The target is the cytoskeleton-binding toxin CbtA from Escherichia coli: MKTLPVLPGQAASSRPSPVEIWQILLSRLLDQHYGLTLNDTPFADERVIEQHIEAGISLCDAVNFLVEKYALVRTDQPGFSACTRSQLINSIDILRARRATGLMTRDNYRTVNNITLGKYPEAK

The starting antibody Fv, numbered sequentially along each chain: VH: QITLKESGPTLVKPTQTLTLTCTFSGFSISTSDIGVSWIRQPPGKALEWLASIWYQDNVEYNPSLKSRLTVTKDTSKNQVVLTMTNMDPVDTATYYCARSHIYTFNYWGQGTLVTVSS VL: DIQMTQSPSSLSTSVGDRVTITCRASQDISIAVAWYQQKPGKAPKLLIYDAVSLQSGVASRFSGSGSGTDFTFTISSLQPEDVATYFCQQLFTIPTTFGQGTKLEIK

Predicted starting complex, target first:
């Protein structure tokens, strides 16, 4: 099965920028796990994404900040223990989002690893 | 059925150049995520990745060995060739070629032991 | 380079026992870990990729877990044919590197 990035206009780009990679993955993670769109969050603004990348914030931490600040509840797991279960995402969620969006290829593997872990611009 | 097989000399003298050929079948190097890699294993020691070659991509080399390694391919013959210069007794190892999906090695040749000795 | 440290270096146990082998990465590598089996005189065989995913055709008694820096490989019920050396591999960055191996024997 082929699941291409769903972000506007640049899904066929040969090499997405760090901001585009964040947009693709945030959109997938928010939709898959919380039923939200990018536009429901401050990350609709590309400058907010740029600031997080420049600050070396991991993608996982960025999502979990939103989860805590806005008390988000996961929609993709049994919800009967939401009060006692962490609503946070983890590294496995990031990996699955990368697979679903085409960000697990030889050309992008190392770059996306570093961007998601907050190590950009040292990614290479 | 996917198979790979290493061929070449089993004994090399110090300073000589080693040339090994990997002949494979059951797949082609036809997408950017599929390649052939060379990995070696000194007797009783850990595996060491040497190089990977990909479809229409450059070759990737282990930085610690890059100056001594050259990998080429002949897609019409399903062959990949490793050349390693200035061999030394510490290079004695079993040399494997493997089918790579990205950096996971899902099919391996049986390996060939190369001994570097005077 | 990222170092992968395996423990134990060898293990002797009985058929039917649960076997646990660990790897520690020198930095956070998410789930970019594979596990291989190497029987004496043979090439390695891929068992687990992405820390937790079972390779096609591999027996279900094999499993993996972990993320970040600490990874575990488990054989739920040891069989005679599982005598081998087991290696972890990080594939997070170049050069991809391997653990030194754990030699598994049967008492």
């Amino acid at each position: 099965m082929k699941t291409l990035p769903v972000l506007p206009g640049q899904a066929a780009s040969s090499r997405p920028s760090p901001v585009e990679i964040w947009q693709i993955l945030l959109s997938r993670l928010l939709d898959q796990h919380y039923g939200l769109t990018l536009n429901d969050t401050p990350f609709a603004d590309e400058r907010v994404i740029e600031q997080h990348i420049e600050a070396g914030i991991s993608l996982c931490d960025a999502v979990n900040f939103l989860v805590e600040k806005y008390a988000l509840v996961r929609t993709d797991q049994p919800g009967f223990s939401a009060c006692t279960r962490s609503q946070l995402i983890n590294s496995i969620d990031i990996l699955r989002a990368r697979r679903a969006t085409g960000l697990m290829t030889r050309d992008n593997y190392r770059t996306v690893n570093n961007i998601t872990l907050g190590k950009y611009p040292e990614a290479k | 059925q996917i198979t790979l097989k290493e061929s070449g000399p089993t004994l090399v003298k110090p300073t000589q150049t080693l040339t090994l050929t990997c002949t494979f079948s059951g797949f082609s190097i036809s997408t950017s995520d599929i390649g052939v890699s060379w990995i070696r294993q000194p007797p009783g020691k850990a595996l060491e990745w040497l190089a990977s070659i990909w479809y229409q991509d450059n070759v990737e080399y282990n930085p610690s060995l890059k100056s001594r390694l050259t990998v080429t391919k002949d897609t019409s013959k399903n062959q990949v060739v490793l050349t390693m210069t200035n061999m030394d007794p510490v290079d004695t190892a079993t040399y494997y070629c493997a089918r790579s999906h990205i950096y996971t090695f899902n099919y391996w040749g049986q390996g060939t032991l190369v001994t570097v000795s005077s | 380079d990222i170092q992968m440290t395996q423990s134990p270096s060898s293990l002797s146990t009985s058929v039917g026992d649960r076997v646990t082998i660990t790897c520690r990465a020198s930095q956070d590598i998410s789930i970019a870990v594979a596990w291989y089996q190497q029987k004496p005189g043979k090439a390695p065989k891929l068992l687990i990729y992405d820390a937790v995913s079972l390779q096609s055709g591999v027996a279900s008694r094999f499993s993996g877990s972990g993320s970040g820096t600490d990874f575990t490989f488990t054989i739920s019920s040891l069989q005679p044919e599982d005598v081998a050396t087991y290696f972890c591999q990080q594939l997070f960055t170049i050069p991809t590197t391997f653990g030194q191996g754990t030699k598994l024997e049967i008492k």

None of these binders has been made or tested; all structures and binding outcomes are computed.

Say we engineer light-chain I94D into the starting design. Is a gain, a loss or no real change in binding expected?

Prediction: A large gain. The starting design cannot be placed reliably on the target, so the contacts of Ile94 in CDR-L3 are unknown. Asp94 forms a salt bridge with target Arg110, suggesting that a carboxylate suits this positively charged spot better than a hydrocarbon does. The change is carried forward.

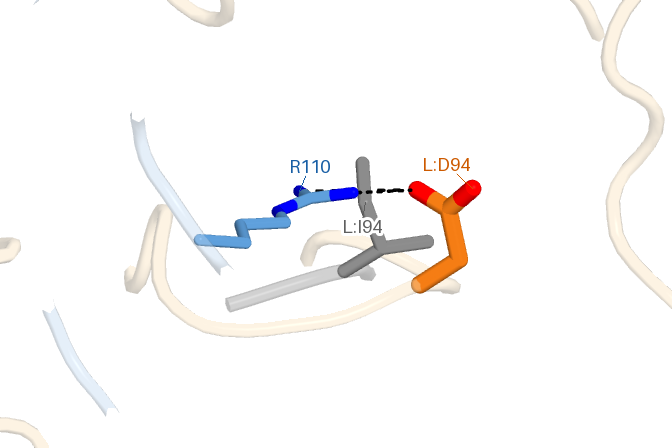
Light-chain I94D beside target Arg110, with the old side chain in gray, the new one in orange and the target in blue. In every panel, a dashed line is a polar contact in that particular model; only those that persist from model to model count as bonds in the text.

Is the modelled effect of heavy-chain Y103T with light-chain L91Y on affinity positive, negative or null?

Prediction: Strongly negative, compared with the best design so far. In CDR-H3, Tyr103 lies against target Arg106, Tyr109 and Arg110, whereas the shorter Thr reaches only Tyr109. In CDR-L3, Leu91 rests on target Tyr109 and makes a backbone hydrogen bond to Arg110; Tyr91 has only a backbone bond to Tyr109. Heavy-chain Ile102 also loses packing. The looser fit may outweigh new contacts elsewhere, but neither change can be blamed alone. Both are dropped.

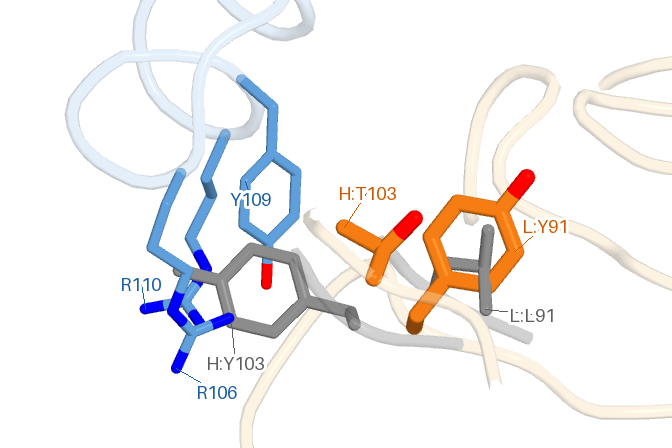
Heavy-chain Y103T and light-chain L91Y with target Arg106, Tyr109 and Arg110.

Is heavy-chain D33T with light-chain Y49D likely to strengthen binding?

Prediction: No, it probably weakens it greatly. Asp33 in CDR-H1 sits against target Thr105 and hydrogen-bonds to the backbone of Arg106, while Thr33 merely grazes Arg106. Neighboring heavy-chain Ser32 loses its backbone bond to that arginine too. Light-chain framework position 49 only brushes target Arg99 as either Tyr or Asp. The lost hydrogen bonds are a plausible cause, though the changes are not separated. Neither is kept.

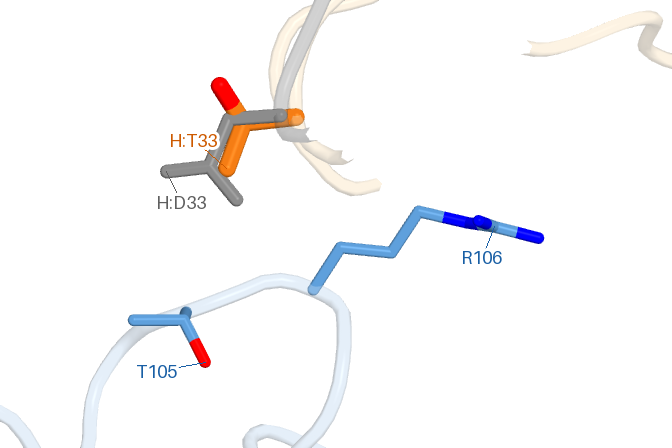
Heavy-chain D33T with target Thr105 and Arg106.

Should heavy-chain W54Q with light-chain D50W go into the affinity-maturation round?

Prediction: No; the pair seems to undermine binding severely. Trp54 in CDR-H2 covers target Arg106. Asp50 in CDR-L2 touches target Leu95, pairs with Arg99 and hydrogen-bonds to Tyr109, a role that a bulky, uncharged Trp is unlikely to fill. The variant has no dependable modelled position, so its contacts cannot show which change matters more.

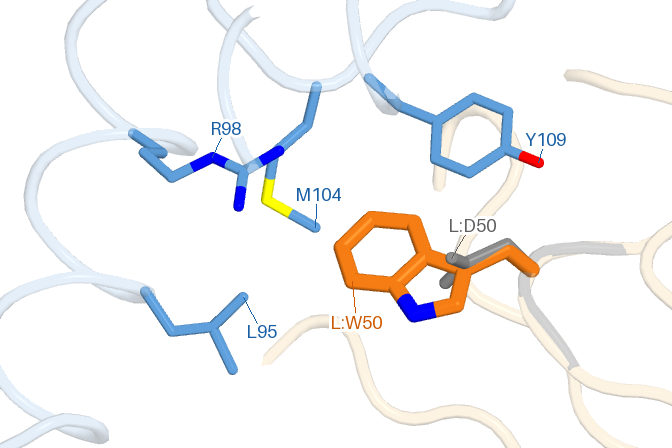
Light-chain D50W, with the old binder laid onto the new pose, near target Leu95, Arg98, Met104 and Tyr109.

Suppose we introduce heavy-chain N58D/E60D. Does computed binding show a gain, a loss or no real change?

Prediction: A gain. Both positions lie in CDR-H2. Asn58 hardly meets target Arg106, but Asp58 forms a salt bridge with it, and position 60 keeps its own bridge despite being shortened. Extra negative charge around this arginine probably helps, although a better fit of Asp60 could also contribute. Both changes join the best design so far.

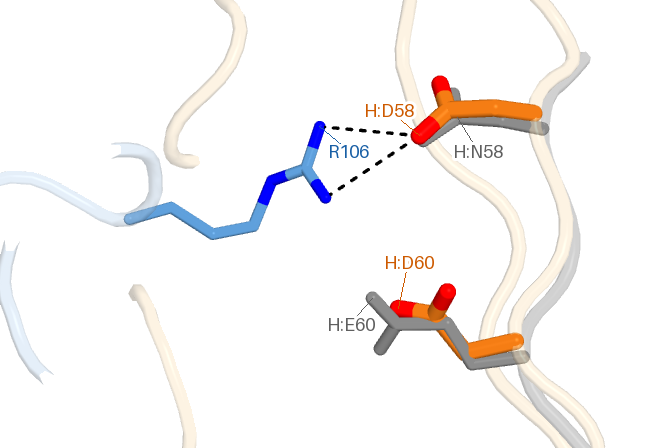
Heavy-chain N58D/E60D with target Arg106.

Is the expected effect of heavy-chain Y103G with light-chain T93E on affinity positive, negative or null?

Prediction: Strongly negative. Gly removes the side chain that lies along target Arg106, Tyr109 and Arg110 and, in the best design so far, hydrogen-bonds to the Arg106 backbone. It may also make CDR-H3 floppier. Thr93 in CDR-L3 has only marginal contact with target Arg110 to lose. Suspicion therefore falls on Gly, but the variant's placement is too uncertain to reveal new contacts. The pair is set aside.

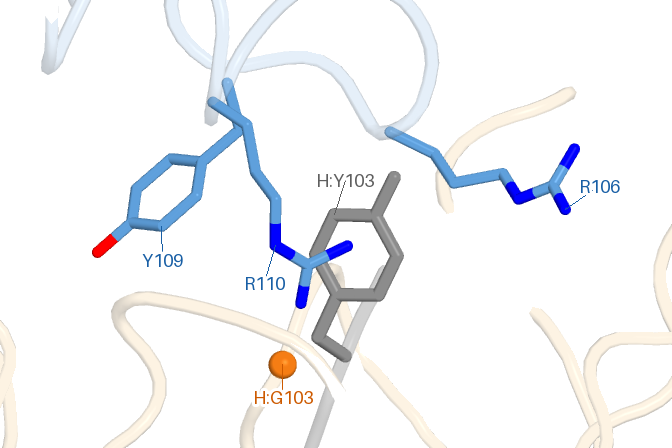
Heavy-chain Y103G with target Arg106, Tyr109 and Arg110.

Is heavy-chain Y103W with light-chain F92M/D94Q likely to tighten binding?

Prediction: No, it probably weakens it. Trp103 preserves the packing of Tyr but not its hydrogen bond to the target Arg106 backbone. In CDR-L3, Met92 stays against target Asn113 and Asn114 but gives up the contact Phe has with Leu117. Gln94 reduces the salt bridge with target Arg110 to a hydrogen bond. Any of these losses could contribute, and none of the changes is retained.

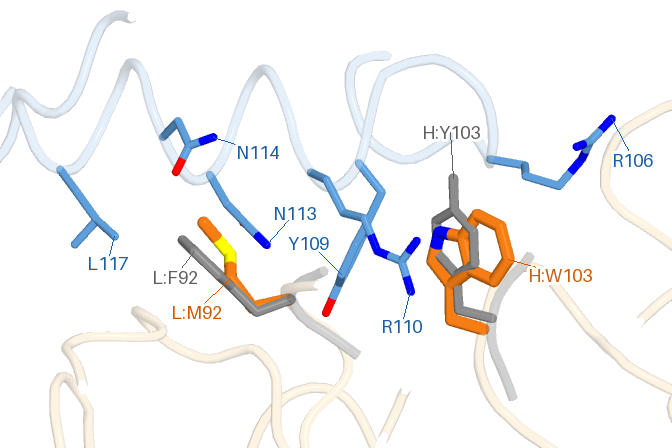
Light-chain F92M and heavy-chain Y103W with target Arg106, Tyr109, Arg110, Asn113, Asn114 and Leu117.

Does light-chain S30E/L91T belong in the affinity-maturation round?

Prediction: Optional; binding seems unaffected. In CDR-L1, Glu30 keeps the contact Ser has with target Leu117 and adds a hydrogen bond to Thr116. Thr91 exchanges packing against target Tyr109 for a hydrogen bond and retains the backbone bond to Arg110. Meanwhile, heavy-chain Asp60 loses its salt bridge with target Arg106. Gains and losses may cancel, and the best design so far stands.

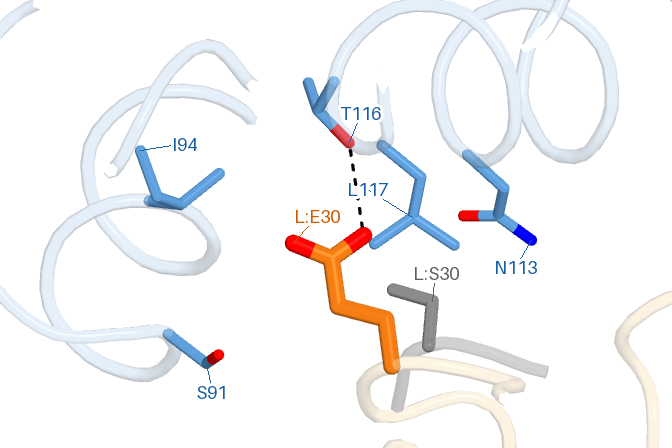
Light-chain S30E with target Ser91, Ile94, Asn113, Thr116 and Leu117.

Say we build in light-chain I31V/T93E. Gain, loss or no real change in predicted binding?

Prediction: A gain. Ile31 in CDR-L1 only skims target Ser91, Leu95 and Tyr109, whereas the smaller Val settles against Leu95, a hydrophobic helix residue. Position 93 remains at the fringe of target Arg110. Snugger packing or longer-range attraction between Glu93 and that arginine could be responsible; the contacts do not settle which. Both changes are carried forward.

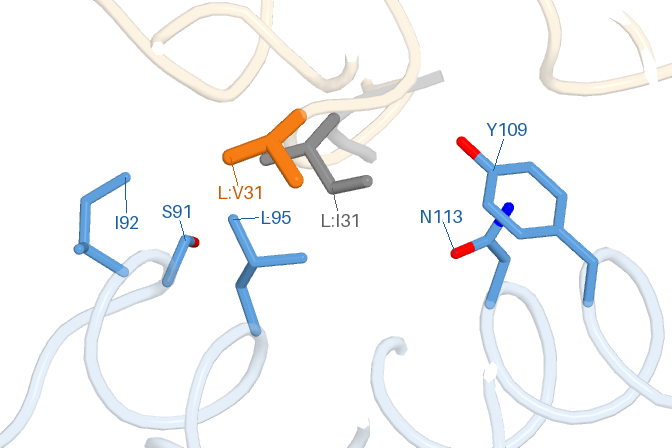
Light-chain I31V with target Ser91, Ile92, Leu95, Tyr109 and Asn113.

Is the computed effect of light-chain V31F/V33I/F92A on affinity positive, negative or null?

Prediction: Slightly positive. Where Val31 meets only target Leu95, the Phe ring also spreads over Ile94, Arg98, Met104 and Tyr109. Position 33, also in CDR-L1, makes no lasting target contact before or after. Ala92 gives up packing against target Asn113, Asn114 and Leu117 and the backbone bond to Arg110, while light-chain Gln27 gains a hydrogen bond to target Lys119. The small net benefit belongs to the set, and all three changes are kept.

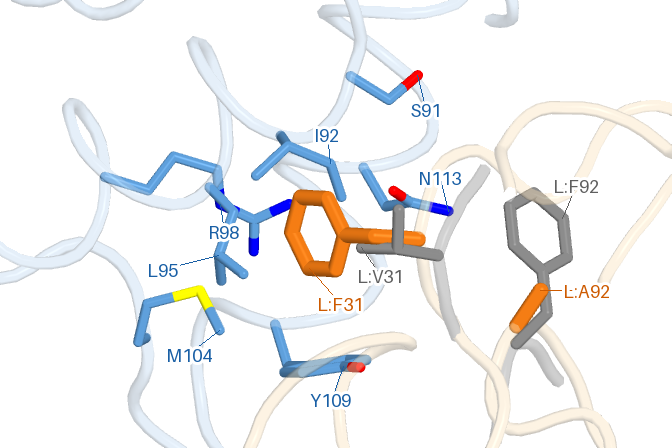
Light-chain V31F/F92A with target residues including Leu95, Arg98, Met104, Tyr109 and Asn113.

Should heavy-chain W54D with light-chain E93Y go into affinity maturation?

Prediction: No; the pair seems to undermine binding. Asp54 replaces ring packing against target Arg106 with a salt bridge, but heavy-chain Ser32, Asp58 and Tyr103 all lose their bonds to that residue. Tyr93 trades the faint contact Glu has with target Arg110 for a hydrogen bond to Lys119. Another carboxylate may simply compete for an arginine that is already well served, though losing the charge of Glu93 could matter too.

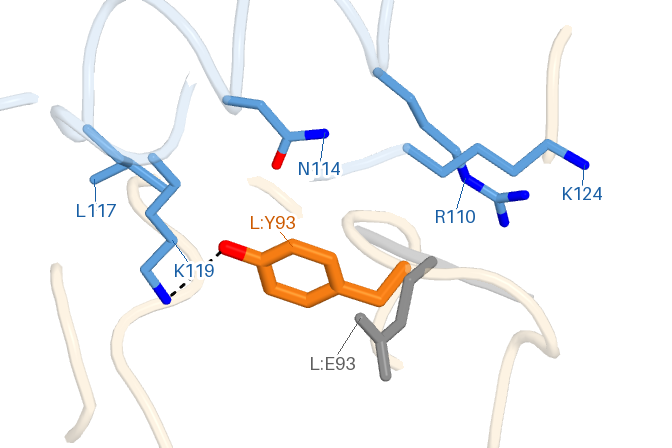
Light-chain E93Y with target Arg110, Asn114, Leu117, Lys119 and Lys124.

Suppose we make light-chain F31V alone. Is a gain, a loss or no real change in binding expected?

Prediction: No real change. The broad footprint of Phe shrinks back to target Leu95, while light-chain Ala92 picks up a backbone hydrogen bond to target Arg110. Hydrophobic contact with Leu95 may be enough here, since the ring's wider reach brings no clear advantage. Phe31 stays.

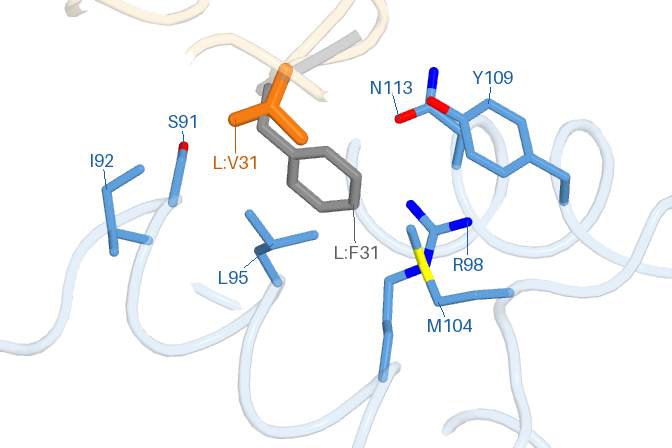
Light-chain F31V with target residues including Leu95, Arg98, Met104 and Tyr109.

Is the modelled effect of heavy-chain Y103G alone on affinity positive, negative or null?

Prediction: Negative. Gly makes no persistent contact, losing the packing against target Arg106, Tyr109 and Arg110 and the bond to the Arg106 backbone. Backbone bonds from heavy-chain Ser32 to target Arg106 and from light-chain Leu91 to target Arg110 also disappear. With the change isolated, the side chain at 103 appears to matter, perhaps partly by steadying nearby contacts. Tyr is retained.

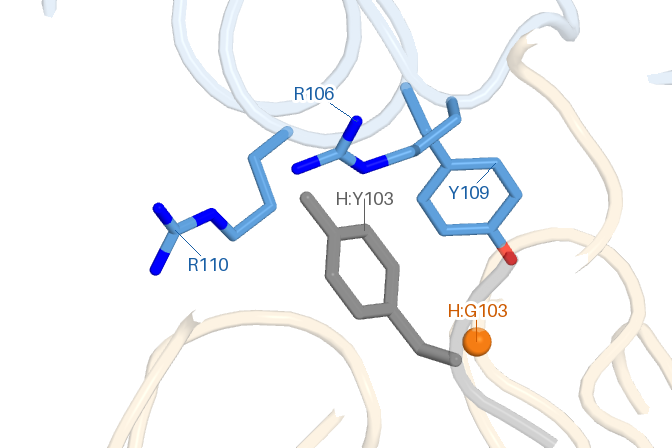
Heavy-chain Y103G beside target Arg106, Tyr109 and Arg110.

Is heavy-chain Y103Q likely to strengthen binding?

Prediction: No, it is probably neutral. Gln lets go of target Arg106 but still lies against Tyr109 and Arg110, and it hydrogen-bonds to the latter. An aromatic ring thus seems dispensable if the side chain has enough reach and a well-placed polar group. That reading fits the poorer Gly, Thr and Trp variants, although the last two carry other changes. Tyr103 remains.

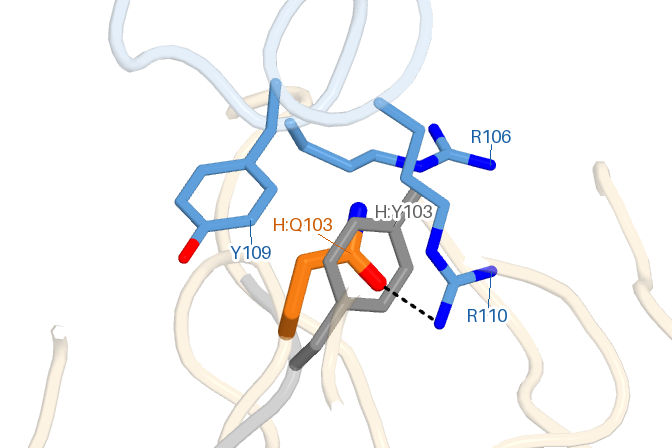
Heavy-chain Y103Q with target Arg106, Tyr109 and Arg110.

Should heavy-chain W54Y go into the affinity-maturation round?

Prediction: Optional; binding seems unaffected. Like Trp, Tyr rests against target Arg106, and light-chain contacts shift with no apparent net effect. A flat aromatic face suits the planar guanidinium group of arginine, which may explain why Tyr is tolerated while the variants containing Gln54 or Asp54, each with a second change, fare worse. Trp54 stays.

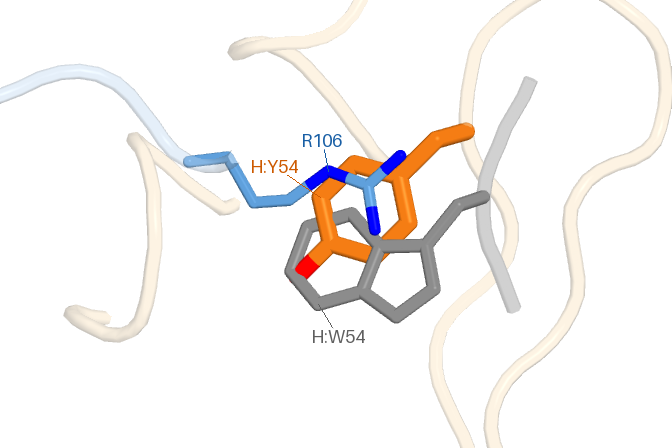
Heavy-chain W54Y with target Arg106.

The best design overall carries heavy-chain N58D/E60D and light-chain I31F/V33I/F92A/T93E/I94D. It has a confidently modelled interface and is predicted to bind far better than the start.

Its sequence: VH: QITLKESGPTLVKPTQTLTLTCTFSGFSISTSDIGVSWIRQPPGKALEWLASIWYQDDVDYNPSLKSRLTVTKDTSKNQVVLTMTNMDPVDTATYYCARSHIYTFNYWGQGTLVTVSS VL: DIQMTQSPSSLSTSVGDRVTITCRASQDISFAIAWYQQKPGKAPKLLIYDAVSLQSGVASRFSGSGSGTDFTFTISSLQPEDVATYFCQQLAEDPTTFGQGTKLEIK

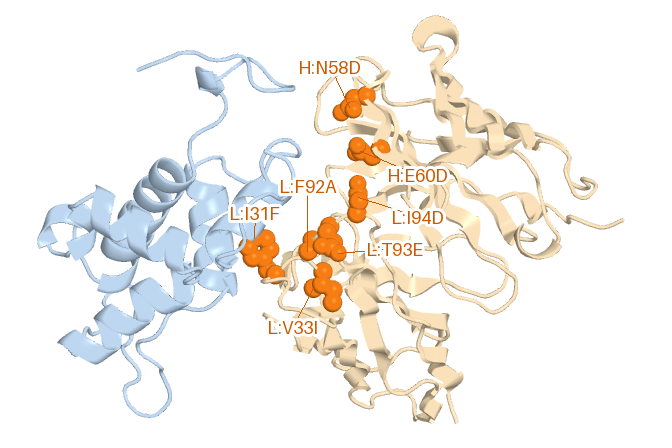
The whole final complex, with the target in pale blue, the binder in pale orange and side chains that differ from the start as orange spheres.

The predictions favor a binder that surrounds the arginines of CbtA with well-placed acids and covers the neighboring hydrophobic surface. The clearest case is light-chain Asp94 facing target Arg110. Around target Arg106, they favor heavy-chain Asp58 and Asp60 for salt bridges, Asp33 for a bond to the backbone, and Trp or Tyr at 54, with Ser32 and Ile102 in support. Heavy-chain position 103 does best with Tyr or Gln, which reach target Tyr109 and Arg110 and also supply a hydrogen bond. Light-chain Asp50 engages target Arg99 and Tyr109, while Val or Phe at light-chain 31 covers target Leu95.

The predictions argue directly against Gly at heavy-chain 103. From combined changes, and so less firmly, they also disfavor removing the acids at heavy-chain 33 or light-chain 50 and 94, losing the ring at heavy-chain 54, and placing Tyr at light-chain 91. A new salt bridge or a larger footprint is not by itself expected to improve binding, particularly when it displaces existing contacts.